Biochemist: The target is a zinc finger CGNR domain-containing protein from Actinomycetes, possibly just one domain of it.

Target sequence: MIDEEELLLGVLNTAPLNGGHPEEHLTGERGADLARTLGGTGSPEELEQLRRVRDALQSLIRGRTETLGALQQVMDEVHMVGTVTPGGLSWSLAAPDDVRLAAQVIQAWSAVSQRLPGRLRACANEECNLYLIDHTRPGTAKWCSMATCGNRMKARAHAARRRSRSR

Starting minibinder: MNERRKELYNKAREIVKEYLPSDIDPEVLERVVRQAHMFILAQGVEEFRRRAKAGGQELLEPWMDQ

Structure prediction before any mutation:
């Protein structure tokens, strides 16, 4: 079983911006390899569901609720199955093979949001489409995705200062 | 399988250790490695390697405070 935070960020961060344009990583052989690494089938149908869930969750994290319907459509194909064992009752998600990973991402989002309220955030840089889960004690981290954005912003500022000083 | 994820986690550790002090607090190291691993899951090993080479320890410093 994959860790919930790894699954969630592994999918949320598959559409980084490059020069203001999204790079789609959940496509083709690359996307299939990624999905299989996360425990999925890698089929084109699975990748489409993952892209839909990713985009909907990104909107929700940014405070938009109009995408709840997309998440609900995935969960409409899902059932919870209870199994009784000597150790107790256990619940598992049952879904079509090409839907299961997308549903697991929704479950991971719900679990992370409950366990770490307010800690799942979009990168503070408006030119970045990466997401972080803040584990810092103060709860004010801006930078998991910012490590790459921070270096990019520092490089831009440094280059701009160099050009203005070169006179 | 979880073997692919373990392989990527170990690769994350290898790359991160190239750019951090050898006497770093193990708890801090693990925080950085975990963040690198999650980056690699979404972006790929070669993208992380390229950025780590360009940015060095400074790239990783924000993850030390996570």
């Amino acid at each position: 079983m994959i860790d919930e935070e790894e699954l969630l960020l592994g999918v949320l961060n598959t559409a980084p911006l490059n020069g203001g344009h999204p790079e789609e990583h959940l496509t083709g052989e690359r996307g299939a390899d990624l999905a299989r690494t996360l425990g999925g089938t890698g089929s084109p149908e699975e990748l489409e569901q993952l892209r839909r869930v990713r985009d909907a969750l990104q909107s929700l994290i940014r405070g938009r609720t109009e995408t709840l319907g997309a998440l609900q459509q995935v969960m409409d194909e899902v059932h919870m199955v209870g199994t009784v064992t000597p150790g107790g009752l256990s619940w598992s998600l049952a879904a079509p093979d090409d839907v299961r990973l997308a549903a697991q991402v929704i479950q991971a989002w719900s679990a992370v949001s409950q366990r770490l309220p307010g800690r799942l955030r979009a990168c503070a840089n408006e030119e970045c489409n990466l997401y972080l889960i803040d584990h810092t004690r103060p709860g004010t981290a801006k930078w998991c995705s910012m490590a790459t954005c921070g270096n990019r912003m520092k490089a831009r500022a440094h280059a701009a200062r160099r050009r203005s000083r070169s006179r | 399988m979880n073997e692919r994820r373990k392989e990527l986690y170990n690769k994350a550790r290898e790359i991160v250790k190239e750019y951090l002090p050898s006497d770093i607090d193990p708890e801090v190291l693990e925080r950085v490695v975990r963040q690198a691993h999650m980056f690699i899951l979404a972006q790929g090993v070669e993208e992380f390697r390229r950025r780590a080479k360009a940015g060095g320890q400074e790239l990783l410093e924000p993850w030390m405070d996570q």

Structural biologist: Every structure and outcome here is computed, and nothing rests on a binding measurement.

Biochemist: What do R5G and A42L do together in the binder?

Structural biologist: Their predicted effect is negative. R5, in helix 1, rests against the target's I2 and T37. A42, in helix 2, sits against target G10 and N13, and its backbone hydrogen-bonds to target H25. The variant cannot be placed reliably. Glycine may loosen the helix and leucine may crowd a tight spot, but the two cannot be separated.

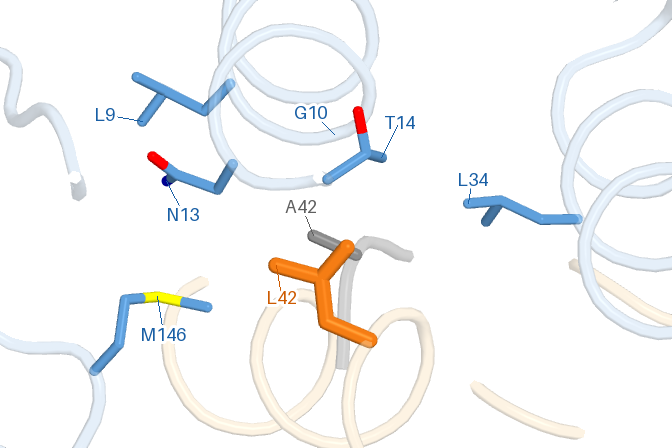
A42L near target G10 and N13, with the old side chain gray, the new one orange and target residues blue. The close-ups each come from a single predicted structure, whose polar contacts are dashed; the text counts only contacts that most of the models share.

Biochemist: How about R34H with E58Q?

Structural biologist: That scores below the parent, still the starting design. R34, in helix 2, forms salt bridges with the target's D3 and E5, while E58, in helix 4, only grazes target N151 and K154. The variant's pose is uncertain. Histidine is shorter than arginine and mostly uncharged, so weaker charge pairing is plausible, though E58Q may contribute.

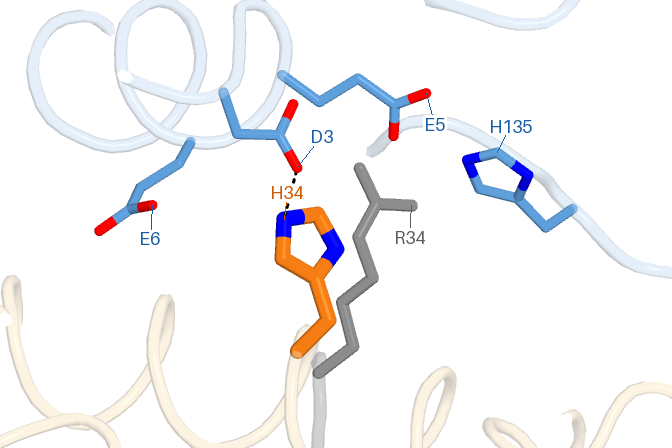
R34H with target D3, E5 and E6.

Biochemist: And H37Y?

Structural biologist: Predicted affinity is higher, and this becomes the parent. In helix 2, histidine hydrogen-bonds to the target's E6. Tyrosine keeps a hydrogen bond and also packs against that glutamate, so its larger ring probably adds contact surface while still serving the acid. The binder's N2 also gains a hydrogen bond to the backbone of target T37.

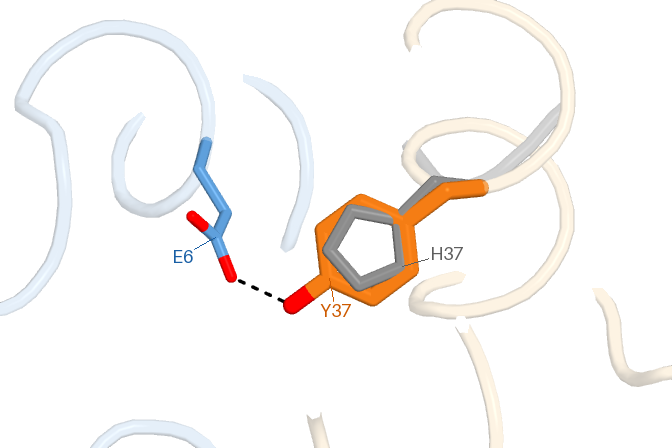
H37Y beside target E6.

Biochemist: What happens with G44Y?

Structural biologist: It scores far below the parent. G44 lies in the loop after helix 2 and just brushes the target's R30. With tyrosine there, no dependable pose emerges. The turn may need backbone angles that glycine adopts easily, or there may be no room for a ring.

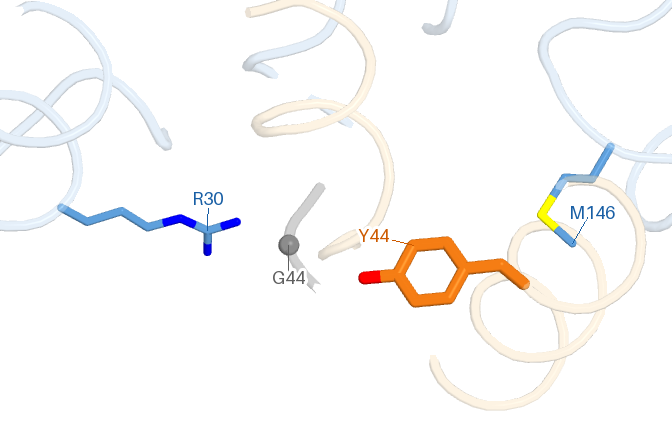
G44Y laid onto the earlier design's pose, with target R30 and M146.

Biochemist: What about L59I?

Structural biologist: Predicted affinity is essentially unchanged, and the parent stays. L59, in helix 4, packs against the target's M146, A147 and T148, with a backbone-to-backbone hydrogen bond to A147. Isoleucine keeps only the M146 contact, which suggests the others contribute little.

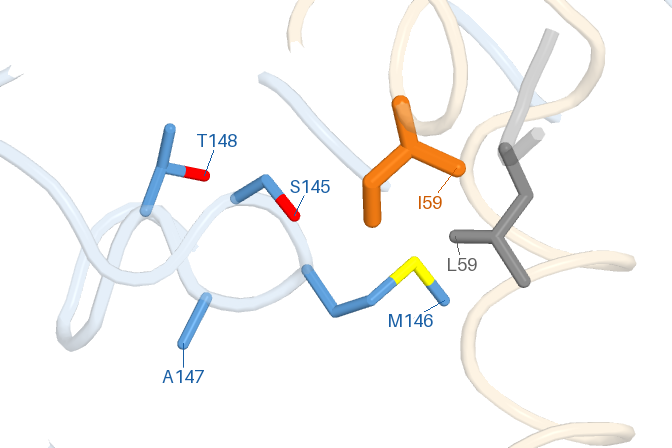
L59I with target M146, A147 and T148.

Biochemist: How does R4H fare alongside D65L?

Structural biologist: The predicted effect is negative. At position 4, in helix 1, histidine lies against the target's T37 as arginine does. Position 65, in helix 4, makes no lasting target contact with either side chain. Yet the binder shifts, and its L59 leaves target A147. The local contacts don't reveal which change causes that.

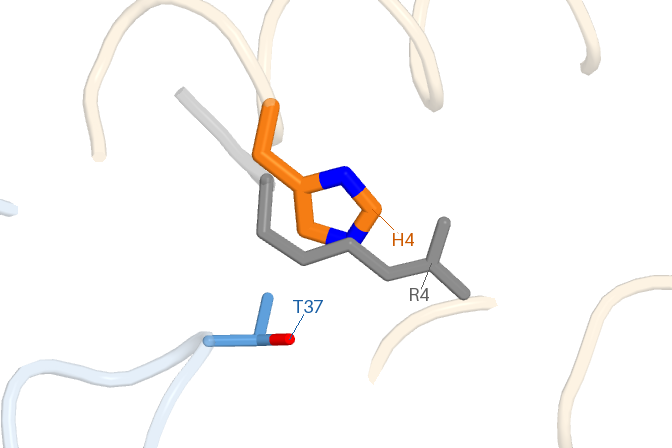
R4H beside target T37.

Biochemist: And N2Q with R4E?

Structural biologist: This pair scores below the parent. N2, in the binder's opening loop, hydrogen-bonds to the backbone of target T37, whereas the longer glutamine merely skims target M1. Glutamate at position 4 replaces packing on T37 with a hydrogen bond, and the binder's M1 comes to rest on target R36. Losing the N2 bond could be the cost, as could bringing negative charge toward the target's acidic first helix.

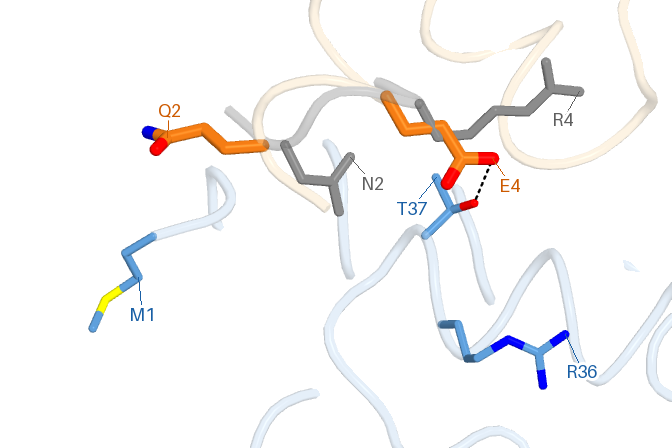
R4E and N2Q with target M1, R36 and T37.

Biochemist: What does L60D do?

Structural biologist: Predicted affinity is much lower. Neither residue at this helix 4 position holds a contact with the target, but the pose moves. The binder's R34 loses its salt bridge to target E5, its L59 comes off target A147, and its W63 comes off target S145. I infer that leucine supports the binder's own fold in a way a short, charged side chain cannot.

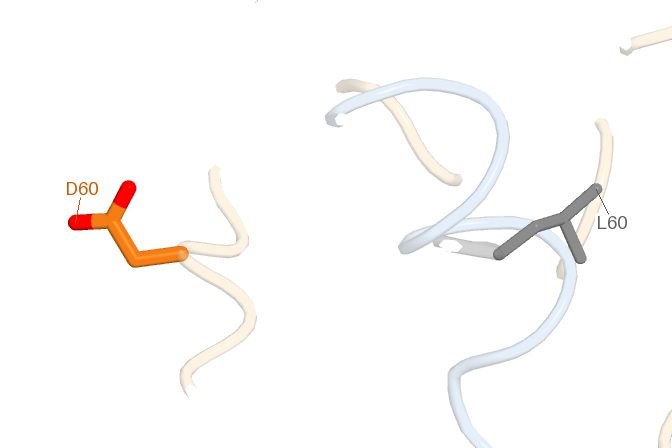
L60D with the old binder laid onto the new pose and no target residue near enough to draw.

Biochemist: Suppose F48I is combined with L59I?

Structural biologist: The variant scores below the parent. F48, in helix 3, packs against the target's M146, and isoleucine loses that contact. I59 only brushes target S145 and A147, the binder shifts, and its A42 leaves target G10. Since L59I alone is about neutral, suspicion falls on losing the large aromatic ring, although the changes may interact.

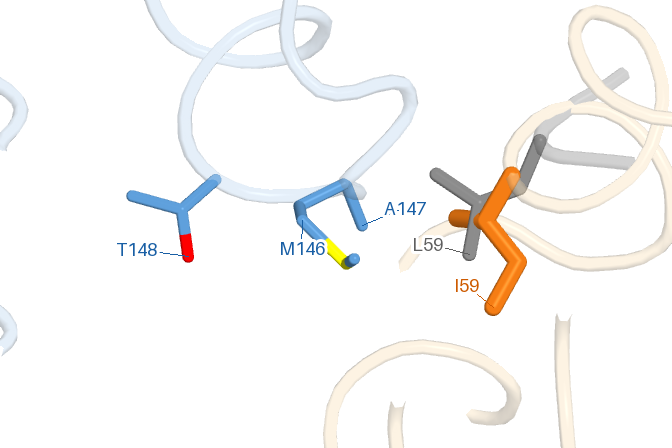
L59I with target M146, A147 and T148.

Biochemist: What comes of Q43N with Q57R?

Structural biologist: The predicted effect is positive, and both carry forward into the new parent. Q43, at the end of helix 2, hydrogen-bonds to the backbone of target N13 and packs on target P16. Asparagine trades these for packing on target H25, keeping the hydrogen bond from its own backbone to target R30. Position 57, in helix 4, has no steady target contact either way, while the binder's Q66 gains a hydrogen bond to the backbone of target H135. The shorter amide may fit better, but neither change can take the credit alone.

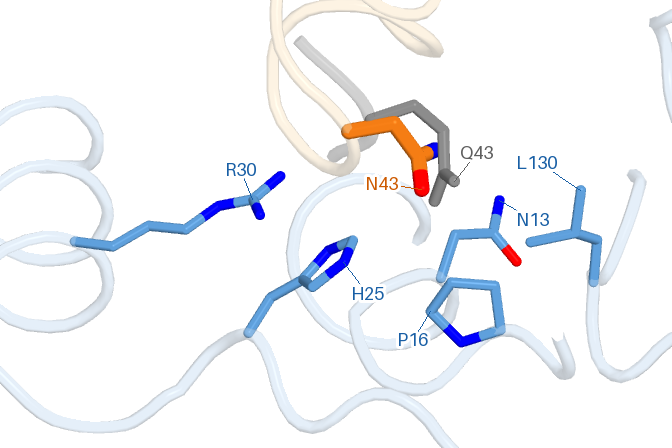
Q43N with target N13, P16, H25 and R30.

Biochemist: What about L60I?

Structural biologist: It scores far below the parent. Position 60 still makes no lasting target contact, and the binder's L41 even gains packing on target G10 and L34, so the contacts don't explain the drop. With aspartate and isoleucine both costly, the binder may need leucine's particular shape here as well as its hydrophobicity.

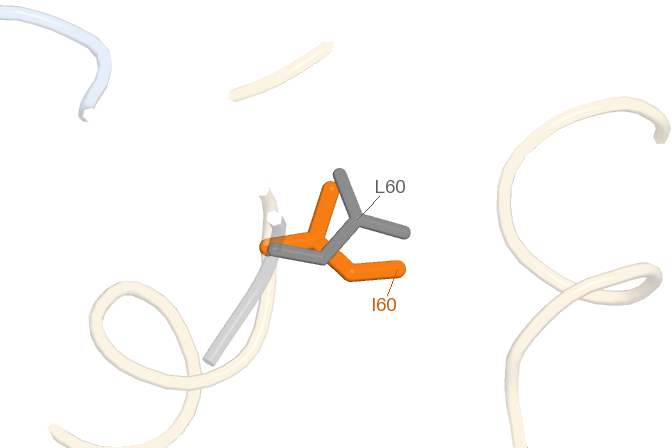
L60I, with no target residue close enough to show.

Biochemist: And Q35M?

Structural biologist: Predicted affinity is lower. Neither glutamine nor methionine at this helix 2 position engages the target steadily. The binder's R5 gains a hydrogen bond to the backbone of target T37, which offers no explanation for the decline.

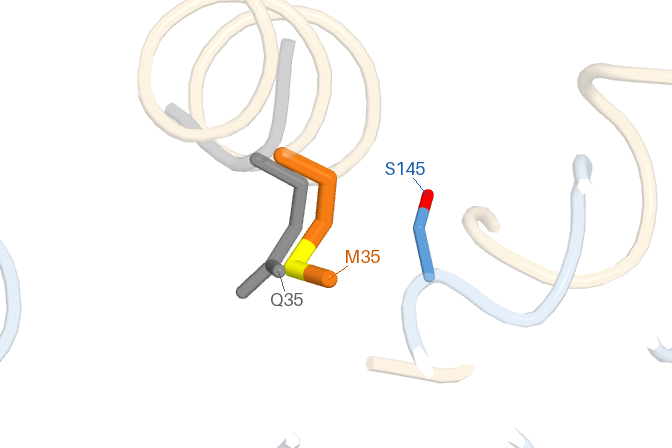
Q35M near target S145.

Biochemist: How does L41T come out?

Structural biologist: Its predicted effect is strongly negative. L41, in helix 2, packs against the target's E6 and L38, and the threonine variant has no trustworthy pose. A smaller side chain bearing a hydroxyl probably makes a poor partner for the nonpolar surface of L38.

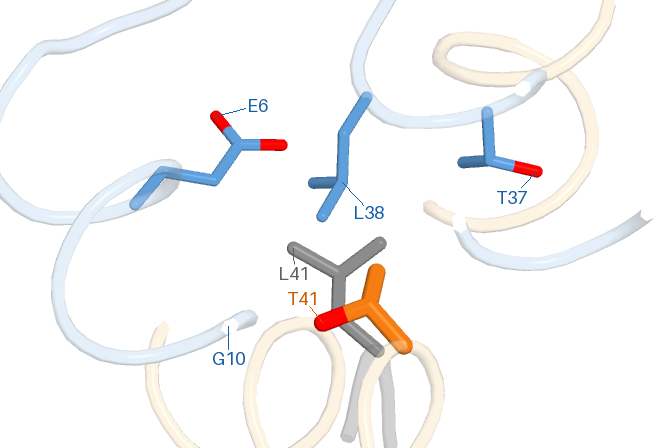
L41T with target E6, G10, T37 and L38.

Biochemist: What of R34Q together with L59Q?

Structural biologist: Predicted affinity is far lower. In the parent, R34 pairs with the target's D3 and E5, and L59 lies against target A147 and N151. The variant cannot be placed with confidence. Glutamine removes the charge at one site and makes the other polar. Both variants that replace R34 lose ground, which hints that its charge matters, but each includes another change.

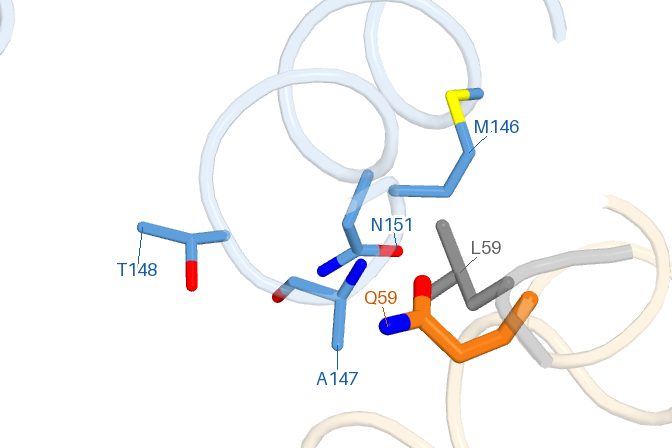
L59Q with target M146, A147, T148 and N151.

Biochemist: And N43T?

Structural biologist: That scores far below the parent. Threonine keeps the backbone hydrogen bond to the target's R30 but loses asparagine's packing on target H25. The binder also loses the salt bridge from R34 to target E5 and the bond from Q66 to target H135. Threonine branches close to the backbone, which may suit this helix end poorly and disturb more distant contacts.

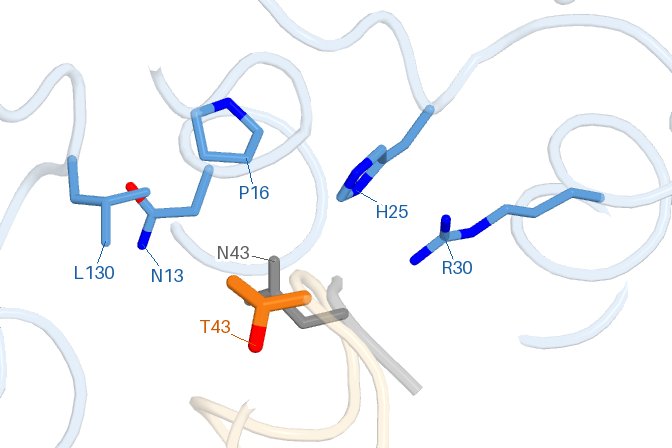
N43T with target N13, H25 and R30.

Biochemist: What does L41I do?

Structural biologist: Predicted affinity is higher, making this the new parent. Isoleucine packs against the target's E6 and L38 just as leucine does, so the gain may come from a subtly better fit. Isoleucine and threonine both branch near the backbone, so their opposite outcomes suggest that nonpolar bulk is what this site needs.

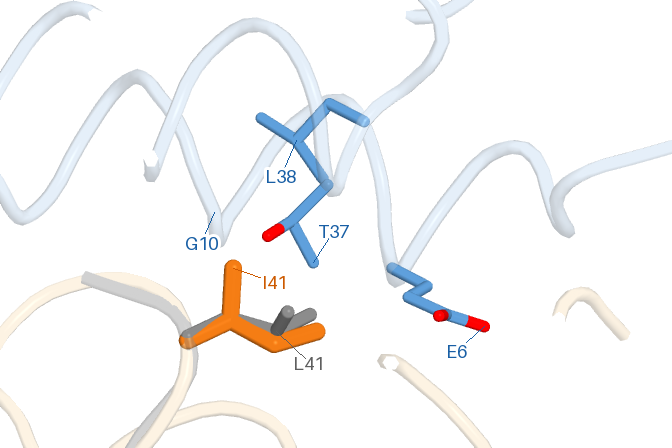
L41I with target E6, G10, T37 and L38.

Biochemist: How about A42Y?

Structural biologist: The predicted effect is strongly negative. Alanine nestles against the target's G10 and N13, with its backbone bonded to target H25, and tyrosine leaves the pose unresolved. Because G10 has no side chain, the helices can approach closely, probably leaving room for little more than a methyl group.

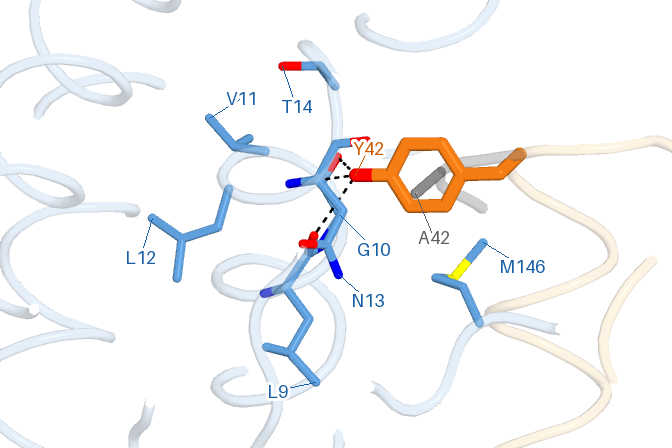
A42Y with target L9, G10, N13 and T14.

Biochemist: And A42H?

Structural biologist: It scores far below the parent. Histidine still packs on target G10 and N13 and adds a hydrogen bond to the G10 backbone, but the binder moves, and the backbone bond at 42 switches from target H25 to R30. The binder's R5 goes from target T37 to E6, its I41 goes from target L38 to L34, and its N43 leaves H25. The ring seems to fit only by displacing its neighbours, consistent with the results for leucine and tyrosine.

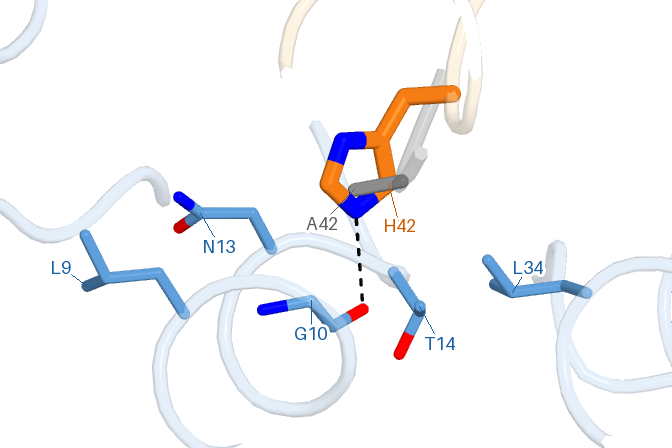
A42H with target G10, N13 and L34.

Biochemist: What happens with N43M and E58K?

Structural biologist: Predicted affinity is much lower. Methionine keeps the packing on target H25 and the backbone bond to target R30, and also reaches target P16. Lysine at 58 grazes target A147, where glutamate has no steady contact. The binder's Q66 loses its bond to target H135. Either the missing amide or the reversed charge could be responsible, and the extra packing evidently does not compensate.

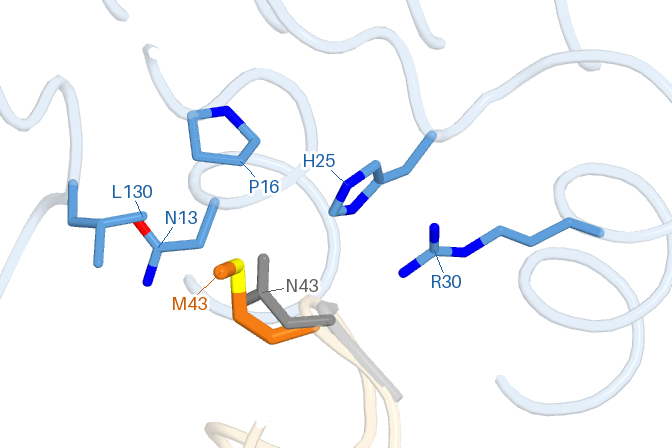
N43M with target P16, H25 and R30.

Biochemist: Which design is best overall?

Structural biologist: The one carrying H37Y, L41I, Q43N and Q57R. It scores far above the starting design, and its interface is predicted with confidence.

Final sequence: MNERRKELYNKAREIVKEYLPSDIDPEVLERVVRQAYMFIIANGVEEFRRRAKAGGRELLEPWMDQ

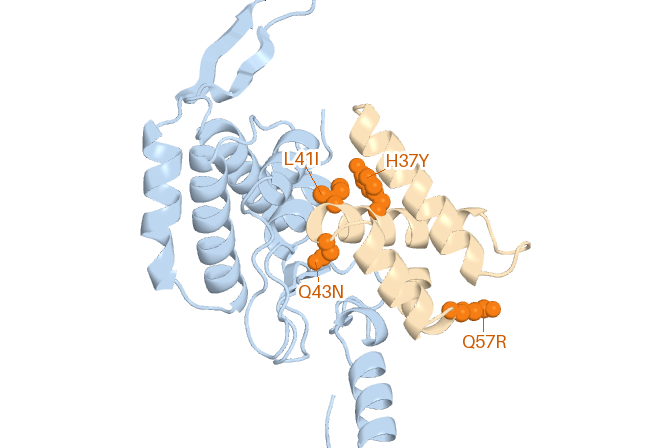
The whole final complex, with the target pale blue, the binder pale orange and the side chains that differ from the start as orange spheres.

Biochemist: So what does this target want from a binder?

Structural biologist: The predictions favor an interface built around the binder's helix 2. They favor arginine at 34 for the target's acidic D3 and E5, and tyrosine at 37 to both pack on and hydrogen-bond to target E6. Nonpolar side chains follow, with M38 against target E6 and L9, and isoleucine at 41 against target E6 and L38. Position 42 is best kept as alanine against target G10 and N13. Asparagine suits 43, beside target H25, and the backbone at 42 and 43 bonds to target H25 and R30.

On one flank, the binder's N2, R4 and R5 meet target T37, with R5 also packing on target I2 and pairing with E6. On the other, the binder's P62 and W63 rest on target S145, while W63 and Q66 hydrogen-bond to the backbones of target C144 and H135.

The predictions argue against bulk at binder position 42, threonine at 41 or 43, and tyrosine in place of G44. They also favor keeping Q35 and especially L60, although neither steadily touches the target, and more tentatively F48. An added contact is a poor guide by itself, particularly when it comes with a shift that breaks the contacts around it.